Engineer: A tryptophan in a loop marks this site on protein ENU31_01860, from Thermoproteota.

The target sequence: MRSLESNPIEPSELTYNDGLFLVKLARQAIEKYVAEGVKIEPPKDTPEKLTKPGMAFVTIERYGEIKELRGCIGFLQPITPLVKTVINAAIAAATEDPRFPPLSKDELDNIVIEVSILSMPRQIKSINDIVVGKHGLIVSRGWYNGTLLPQVPIEYCWDRETFLAECCLKAGLDPDCWLDPRTRIYVYEAVIFYEEDPRSTIKMRNLLDEYKMKCAWLLEPST

The starting minibinder, 63 residues long: SETWLEDIYEDFAEGFQKEMAALLAALETASGEEAERILKIIRRLLKAQENFNRGGYVSDDGR

Analyst: Every structure and outcome here is a computed prediction about the interface, not a measurement. All substitutions are in the binder, whose two helices lead into a short strand and a tail.

Engineer: Take Phe16Gly + Glu19Asp + Tyr57Phe + Ser59Asn. Phe16 grazes target Trp143, Glu19 rests against it, Tyr57 brushes target Leu76, and Ser59 has no steady partner. Does the set hurt binding?

Analyst: Yes, predicted binding suffers, so the start remains the running best. The variant cannot be placed reliably, leaving the cause open, though glycine may destabilize the first helix.

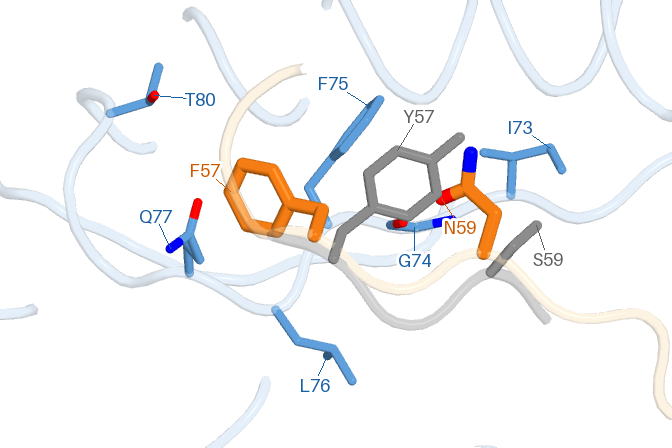
Tyr57Phe + Ser59Asn, overlaid on the earlier pose near target Phe75 and Leu76, with old side chains gray, new ones orange and target residues blue. The close-ups each come from a single predicted structure, whose polar contacts are dashed; only those that persist from model to model count as bonds in the text.

Engineer: Binder Arg54, in the second helix, forms a salt bridge with target Glu96. What's the verdict on Arg54Lys?

Analyst: No real predicted change, so arginine stays. Lysine finds no steady partner, suggesting that the bridge is dispensable, at least while the positive charge remains.

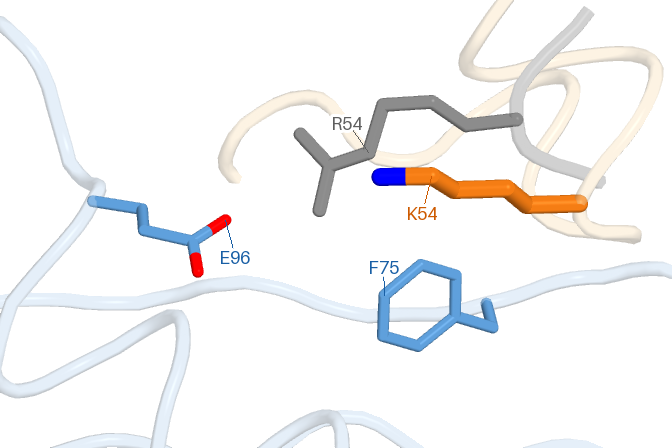
Arg54Lys beside target Phe75 and Glu96.

Engineer: How would Phe16Ile alone change engagement, given that the ring only skims target Trp143?

Analyst: Modelled engagement is about the same, and phenylalanine stays. Isoleucine does settle against Trp143, but contacts shift elsewhere along the first helix, with no apparent net benefit.

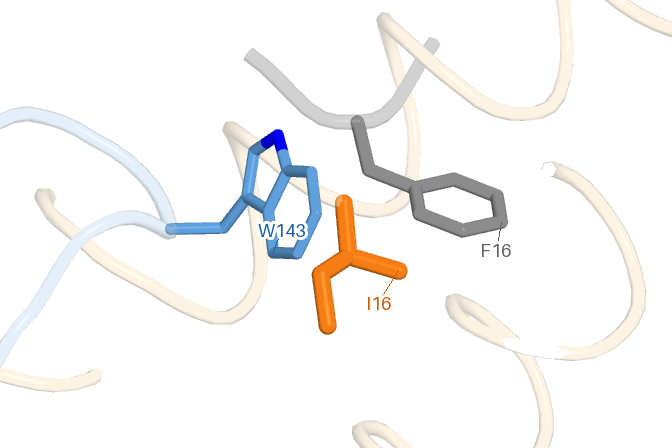
Phe16Ile beside target Trp143.

Engineer: Binder Phe52, in the second helix, makes no lasting target contact. Would Phe52Met strengthen the grip?

Analyst: Yes, predicted binding strengthens, making this the running best. Methionine brushes target Asn145, and binder Val58 gains contact with target Ile138. A flexible chain may let the nearby strand seat better than the rigid ring does.

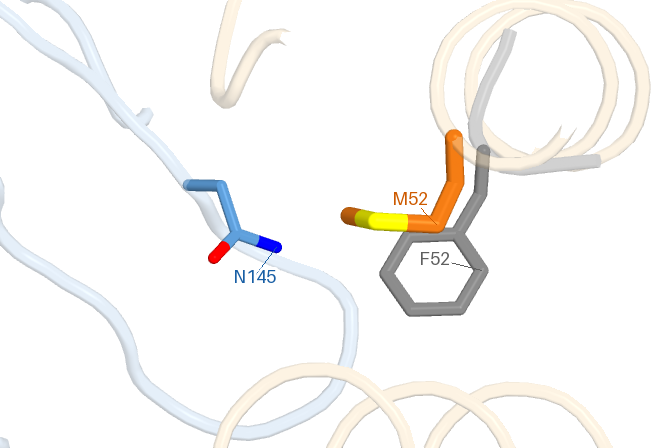
Phe52Met beside target Asn145.

Engineer: In the first helix, binder Trp4 lies against target Met120, Pro121, Ile138 and Tyr186, while binder Tyr9 grazes target Gln77. Does Trp4Phe + Tyr9Lys hurt binding?

Analyst: No, it is predicted to help, and both carry forward. Each keeps its partners, while binder Val58 trades target Ile138 for Phe57. The smaller ring seems sufficient for this hydrophobic patch, but neither substitution can take sole credit.

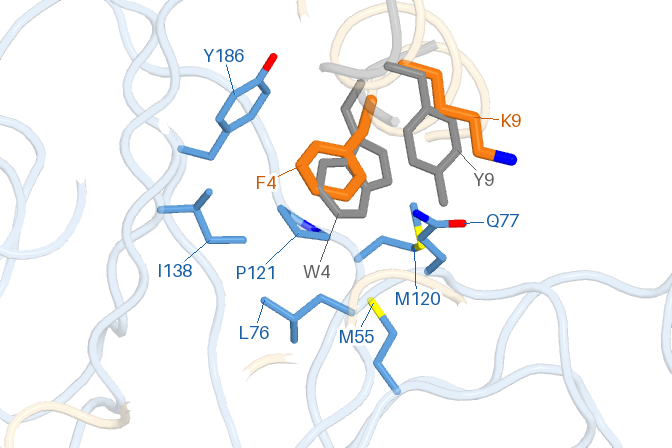
Trp4Phe + Tyr9Lys with target Gln77, Met120, Pro121, Ile138 and Tyr186.

Engineer: Binder Ser1 now rests on target Met120. Binder Tyr57, in the strand, lies against target Ile73 and Phe75 and hydrogen-bonds to the Glu96 backbone. What's the verdict on Ser1Met + Tyr57Leu?

Analyst: Unfavorable: weaker predicted binding, so neither is kept. Methionine makes only glancing contacts, and leucine moves to target Leu76, Ile138 and Asn145. Binder Ser59 replaces Val58 against target Phe57, suggesting that the strand slips.

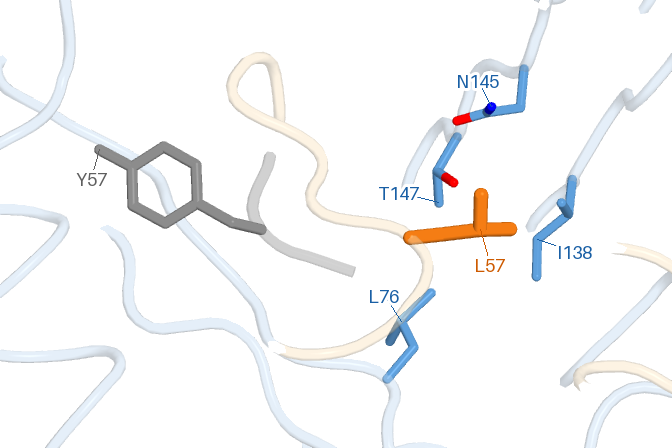
Tyr57Leu near target Leu76, Ile138 and Asn145, with the old binder overlaid on the new pose.

Engineer: How would Ser1Ile + Ser59Tyr change engagement? Ser1 contacts target Met120, and Ser59's backbone hydrogen-bonds to target Arg99.

Analyst: It weakens modelled engagement and is dropped. Isoleucine only grazes Met120, while tyrosine loses the hydrogen bond and skims target Cys72, Ile73, Gly74 and Lys170. Apparently the added bulk finds no snug fit.

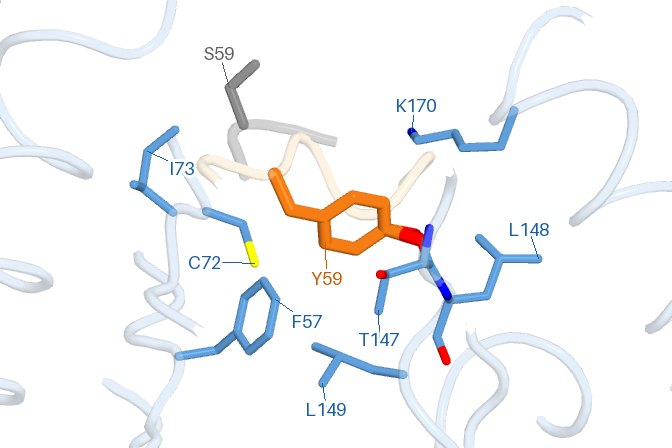
Ser59Tyr near target Cys72, Ile73 and Lys170.

Engineer: Would Glu19Trp + Arg54Asn strengthen the grip? Glu19 leans on target Trp143, and Arg54 pairs with target Glu96.

Analyst: No, the predicted grip is far weaker, and both are discarded. No dependable pose emerges to explain why. Crowding at Trp143 and losing the positive charge are both possibilities.

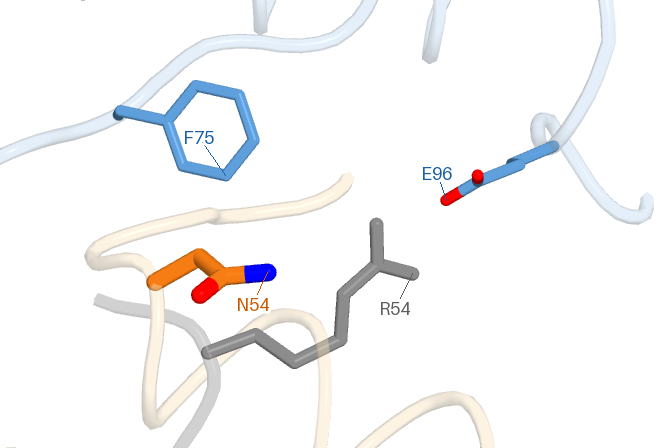
Arg54Asn with target Phe75 and Glu96.

Engineer: Does Ser1Asn + Phe16Tyr + Arg44Asn + Asp61Pro hurt binding? Ser1 meets target Met120, Phe16 and Arg44 brush target Trp143, and Asp61, in the tail, rests on target Cys72.

Analyst: Yes, computed binding worsens, so the running best stands. Asn44 loses contact, and the other three touch the target only lightly. Binder Tyr57 leaves target Ile73 and Phe75, perhaps because proline constrains the nearby backbone, although this round cannot isolate that.

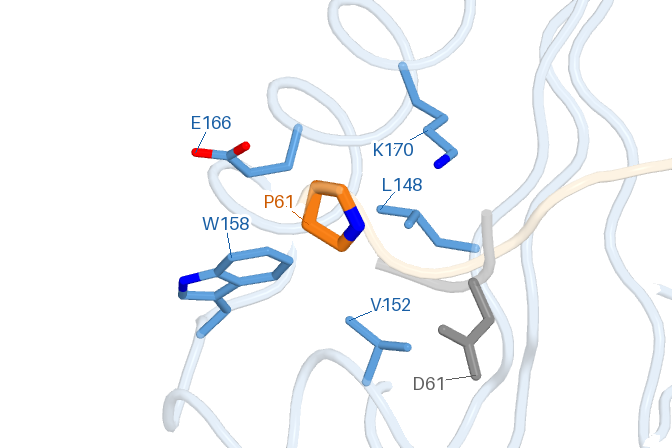
Asp61Pro near target Val152 and Lys170, with the old binder overlaid on the new pose.

Engineer: Binder Leu45, in the second helix, presses on target Trp143, and the tail's Gly62 skims target Leu148, Val152, Tyr156 and Lys170. What's the verdict on Leu45Met + Gly62Asp?

Analyst: Favorable: stronger predicted binding and a new running best. Methionine stays on Trp143, which gains packing from binder Phe16 and a hydrogen bond from binder Glu19. Aspartate just reaches Lys170. A better fit around the tryptophan, charge attraction, or both could contribute.

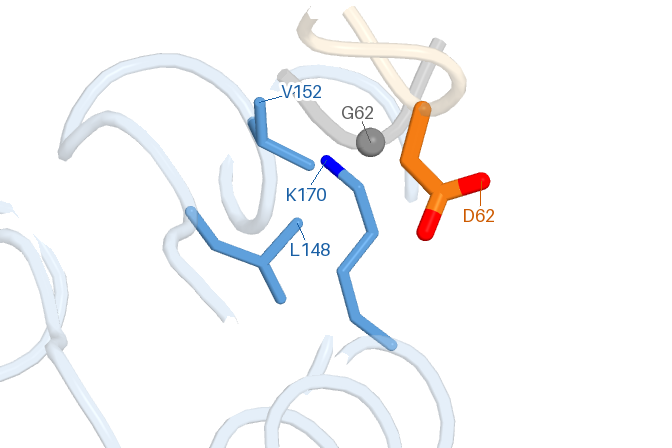
Gly62Asp near target Leu148, Val152 and Lys170.

Engineer: Binder Asp7 lies against target Arg184 in a salt bridge, and binder Arg44 now rests on target Trp143. How would Asp7Tyr + Arg44Met change engagement?

Analyst: Expected engagement is essentially unchanged, and neither is adopted. Tyrosine lies along Arg184 and hydrogen-bonds to it, while methionine keeps the tryptophan contact, so each plausibly covers for its predecessor.

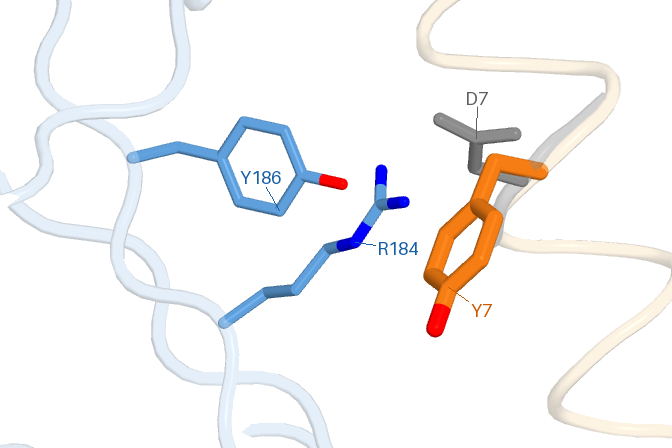
Asp7Tyr beside target Arg184 and Tyr186.

Engineer: Would Asp7Thr alone strengthen the grip, replacing that same partner of target Arg184?

Analyst: No, predicted binding stays roughly where it was, and aspartate remains. Threonine touches Arg184 without a salt bridge. As with tyrosine, contact seems to suffice without negative charge.

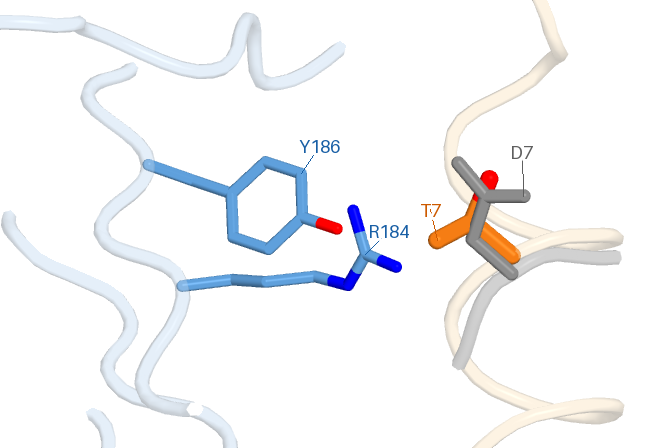
Asp7Thr beside target Arg184 and Tyr186.

Engineer: Binder Ile8 sits against target Tyr186, and binder Arg54 still pairs with target Glu96. Does Ile8Ala + Arg54Val hurt binding?

Analyst: Yes, the predicted loss is large, and both are rejected. Neither new residue holds a contact, and binder Met52 and Gly55 lose backbone hydrogen bonds to target Gln77 and Leu76. Alanine is probably too short, and beta-branched valine may disturb the end of the second helix, but their shares cannot be separated.

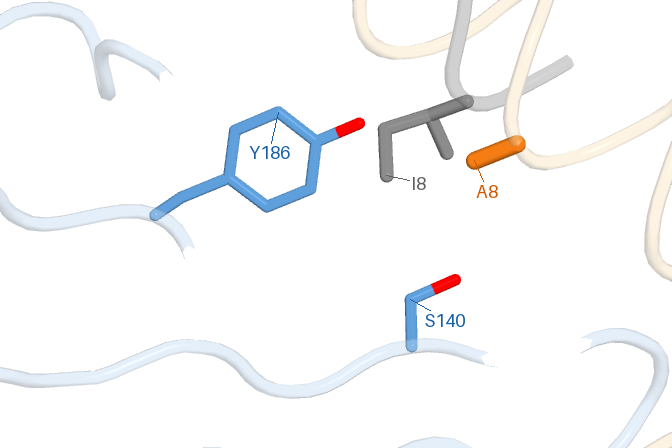
Ile8Ala near target Ser140 and Tyr186.

Engineer: What's the verdict on Tyr57His + Arg63Lys? Tyr57 covers target Ile73 and Phe75 and hydrogen-bonds to Glu96, while the binder's terminal Arg63 currently has no steady partner.

Analyst: Unfavorable: weaker modelled binding, so neither stays. Histidine keeps the packing but loses the hydrogen bond, and lysine grazes target Lys170. Tyrosine's longer reach may matter, though the paired substitution leaves that uncertain.

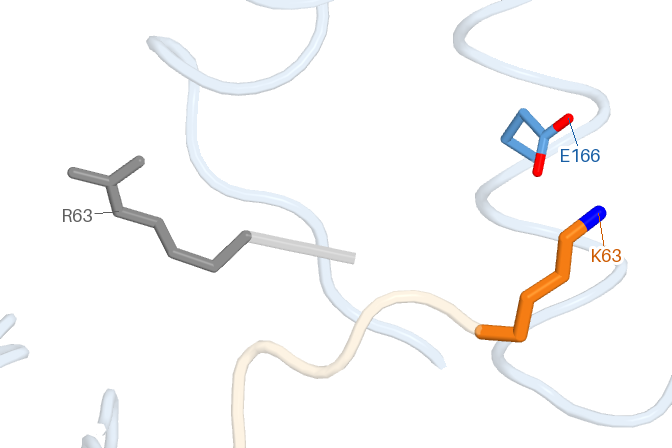
Arg63Lys near target Glu166, with the old binder overlaid on the new pose.

Engineer: Binder Asp60, just past the strand, rests on target Cys72, shares a backbone hydrogen bond with it, and forms a salt bridge with target Lys170. How would Asp60Asn change engagement?

Analyst: It leaves predicted engagement about level, so aspartate stays. Asparagine preserves the backbone bond, hydrogen-bonds to Lys170 and adds a bond from its backbone to target Arg99, which may offset the lost charge.

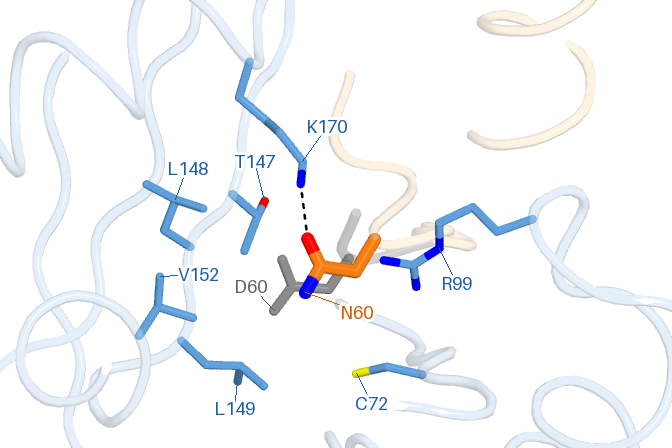
Asp60Asn with target Cys72, Arg99 and Lys170.

Engineer: Would Phe4Tyr + Tyr57Leu + Asp60Glu + Arg63Asn strengthen the grip? Phe4 occupies the patch around target Pro121, Tyr57 and Asp60 have the partners just described, and Arg63 is free.

Analyst: No, computed binding holds roughly steady, and none is kept. Tyr4 adds a hydrogen bond to target Leu76's backbone, Glu60 keeps the bridge to target Lys170, and Asn63 also meets that lysine. Leu57 stays on target Ile73 and Phe75 this time, so leucine need not displace the strand. Gains may balance the lost hydrogen bonds.

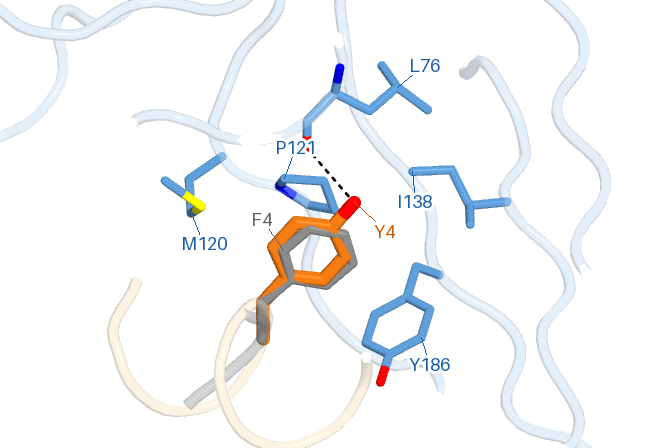
Phe4Tyr with target Leu76, Met120, Pro121, Ile138 and Tyr186.

Engineer: Does Phe4Trp + Asp7Thr + Glu10Arg + Glu19Asp hurt binding? Phe4 fills that same patch, Asp7 pairs with target Arg184, Glu10 has no steady contact, and Glu19 hydrogen-bonds to target Trp143 and Tyr144.

Analyst: No, it helps in the prediction and becomes the running best. Trp4 keeps target Pro121 and Tyr186 while trading Met120 and Ile138 for Met55 and Pro78. Thr7 touches Arg184, and binder Asp11 regains its bridge there, although Arg10 brings a like charge close. Asp19 still bonds to Trp143, which gains binder Ile41 and loses binder Ala48. The helices may seat better overall. Since an earlier winning round removes Trp4, the preferred ring may depend on its neighbors.

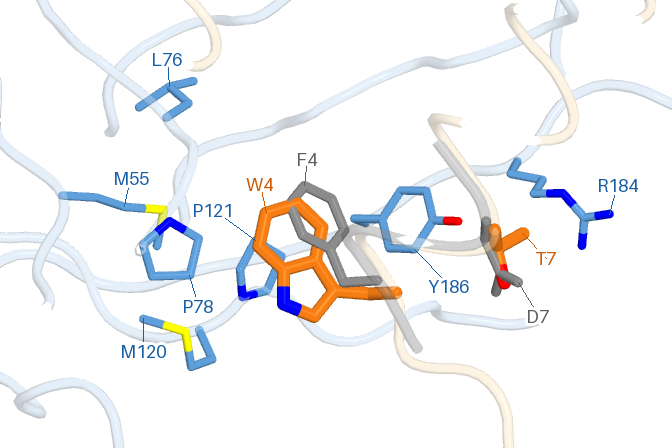
Phe4Trp + Asp7Thr with target Met55, Pro78, Pro121, Arg184 and Tyr186.

Engineer: Which design ranks best overall?

Analyst: That one, with a confidently modelled interface and far better predicted binding than the start. Its net changes are Asp7Thr + Tyr9Lys + Glu10Arg + Glu19Asp + Leu45Met + Phe52Met + Gly62Asp.

Its sequence: SETWLETIKRDFAEGFQKDMAALLAALETASGEEAERILKIIRRMLKAQENMNRGGYVSDDDR

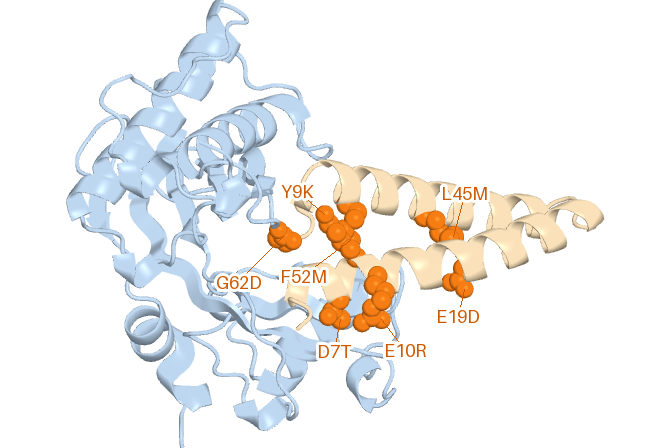
The whole final complex, target pale blue and binder pale orange, with side chains that differ from the start as orange spheres.

Engineer: What does this target want from a binder?

Analyst: The predictions favor three contact regions. First, an aromatic ring at binder position 4 and a substantial hydrophobic side chain at 8 cover target Tyr186 and its surroundings. Nearby, binder Asp11 pairs with target Arg184, while position 7 tolerates neutral residues.

Second, target Trp143 is enclosed by binder Phe12, Phe16, Ile41, Arg44 and Met45, with a hydrogen-bonding acid at 19.

Third, the binder's backbone from Gly55 to Asp60 hydrogen-bonds along target Cys72 to Gln77. Here the predictions favor flexible Met52 just upstream, Tyr57 and Val58 for packing, and a polar or acidic residue at 60 facing target Lys170.

They argue against shrinking binder Ile8, removing the positive charge at 54, or placing glycine at 16, bulky rings at 19 or 59, or proline at 61. Each of those cautions comes from combined substitutions, so none is established alone.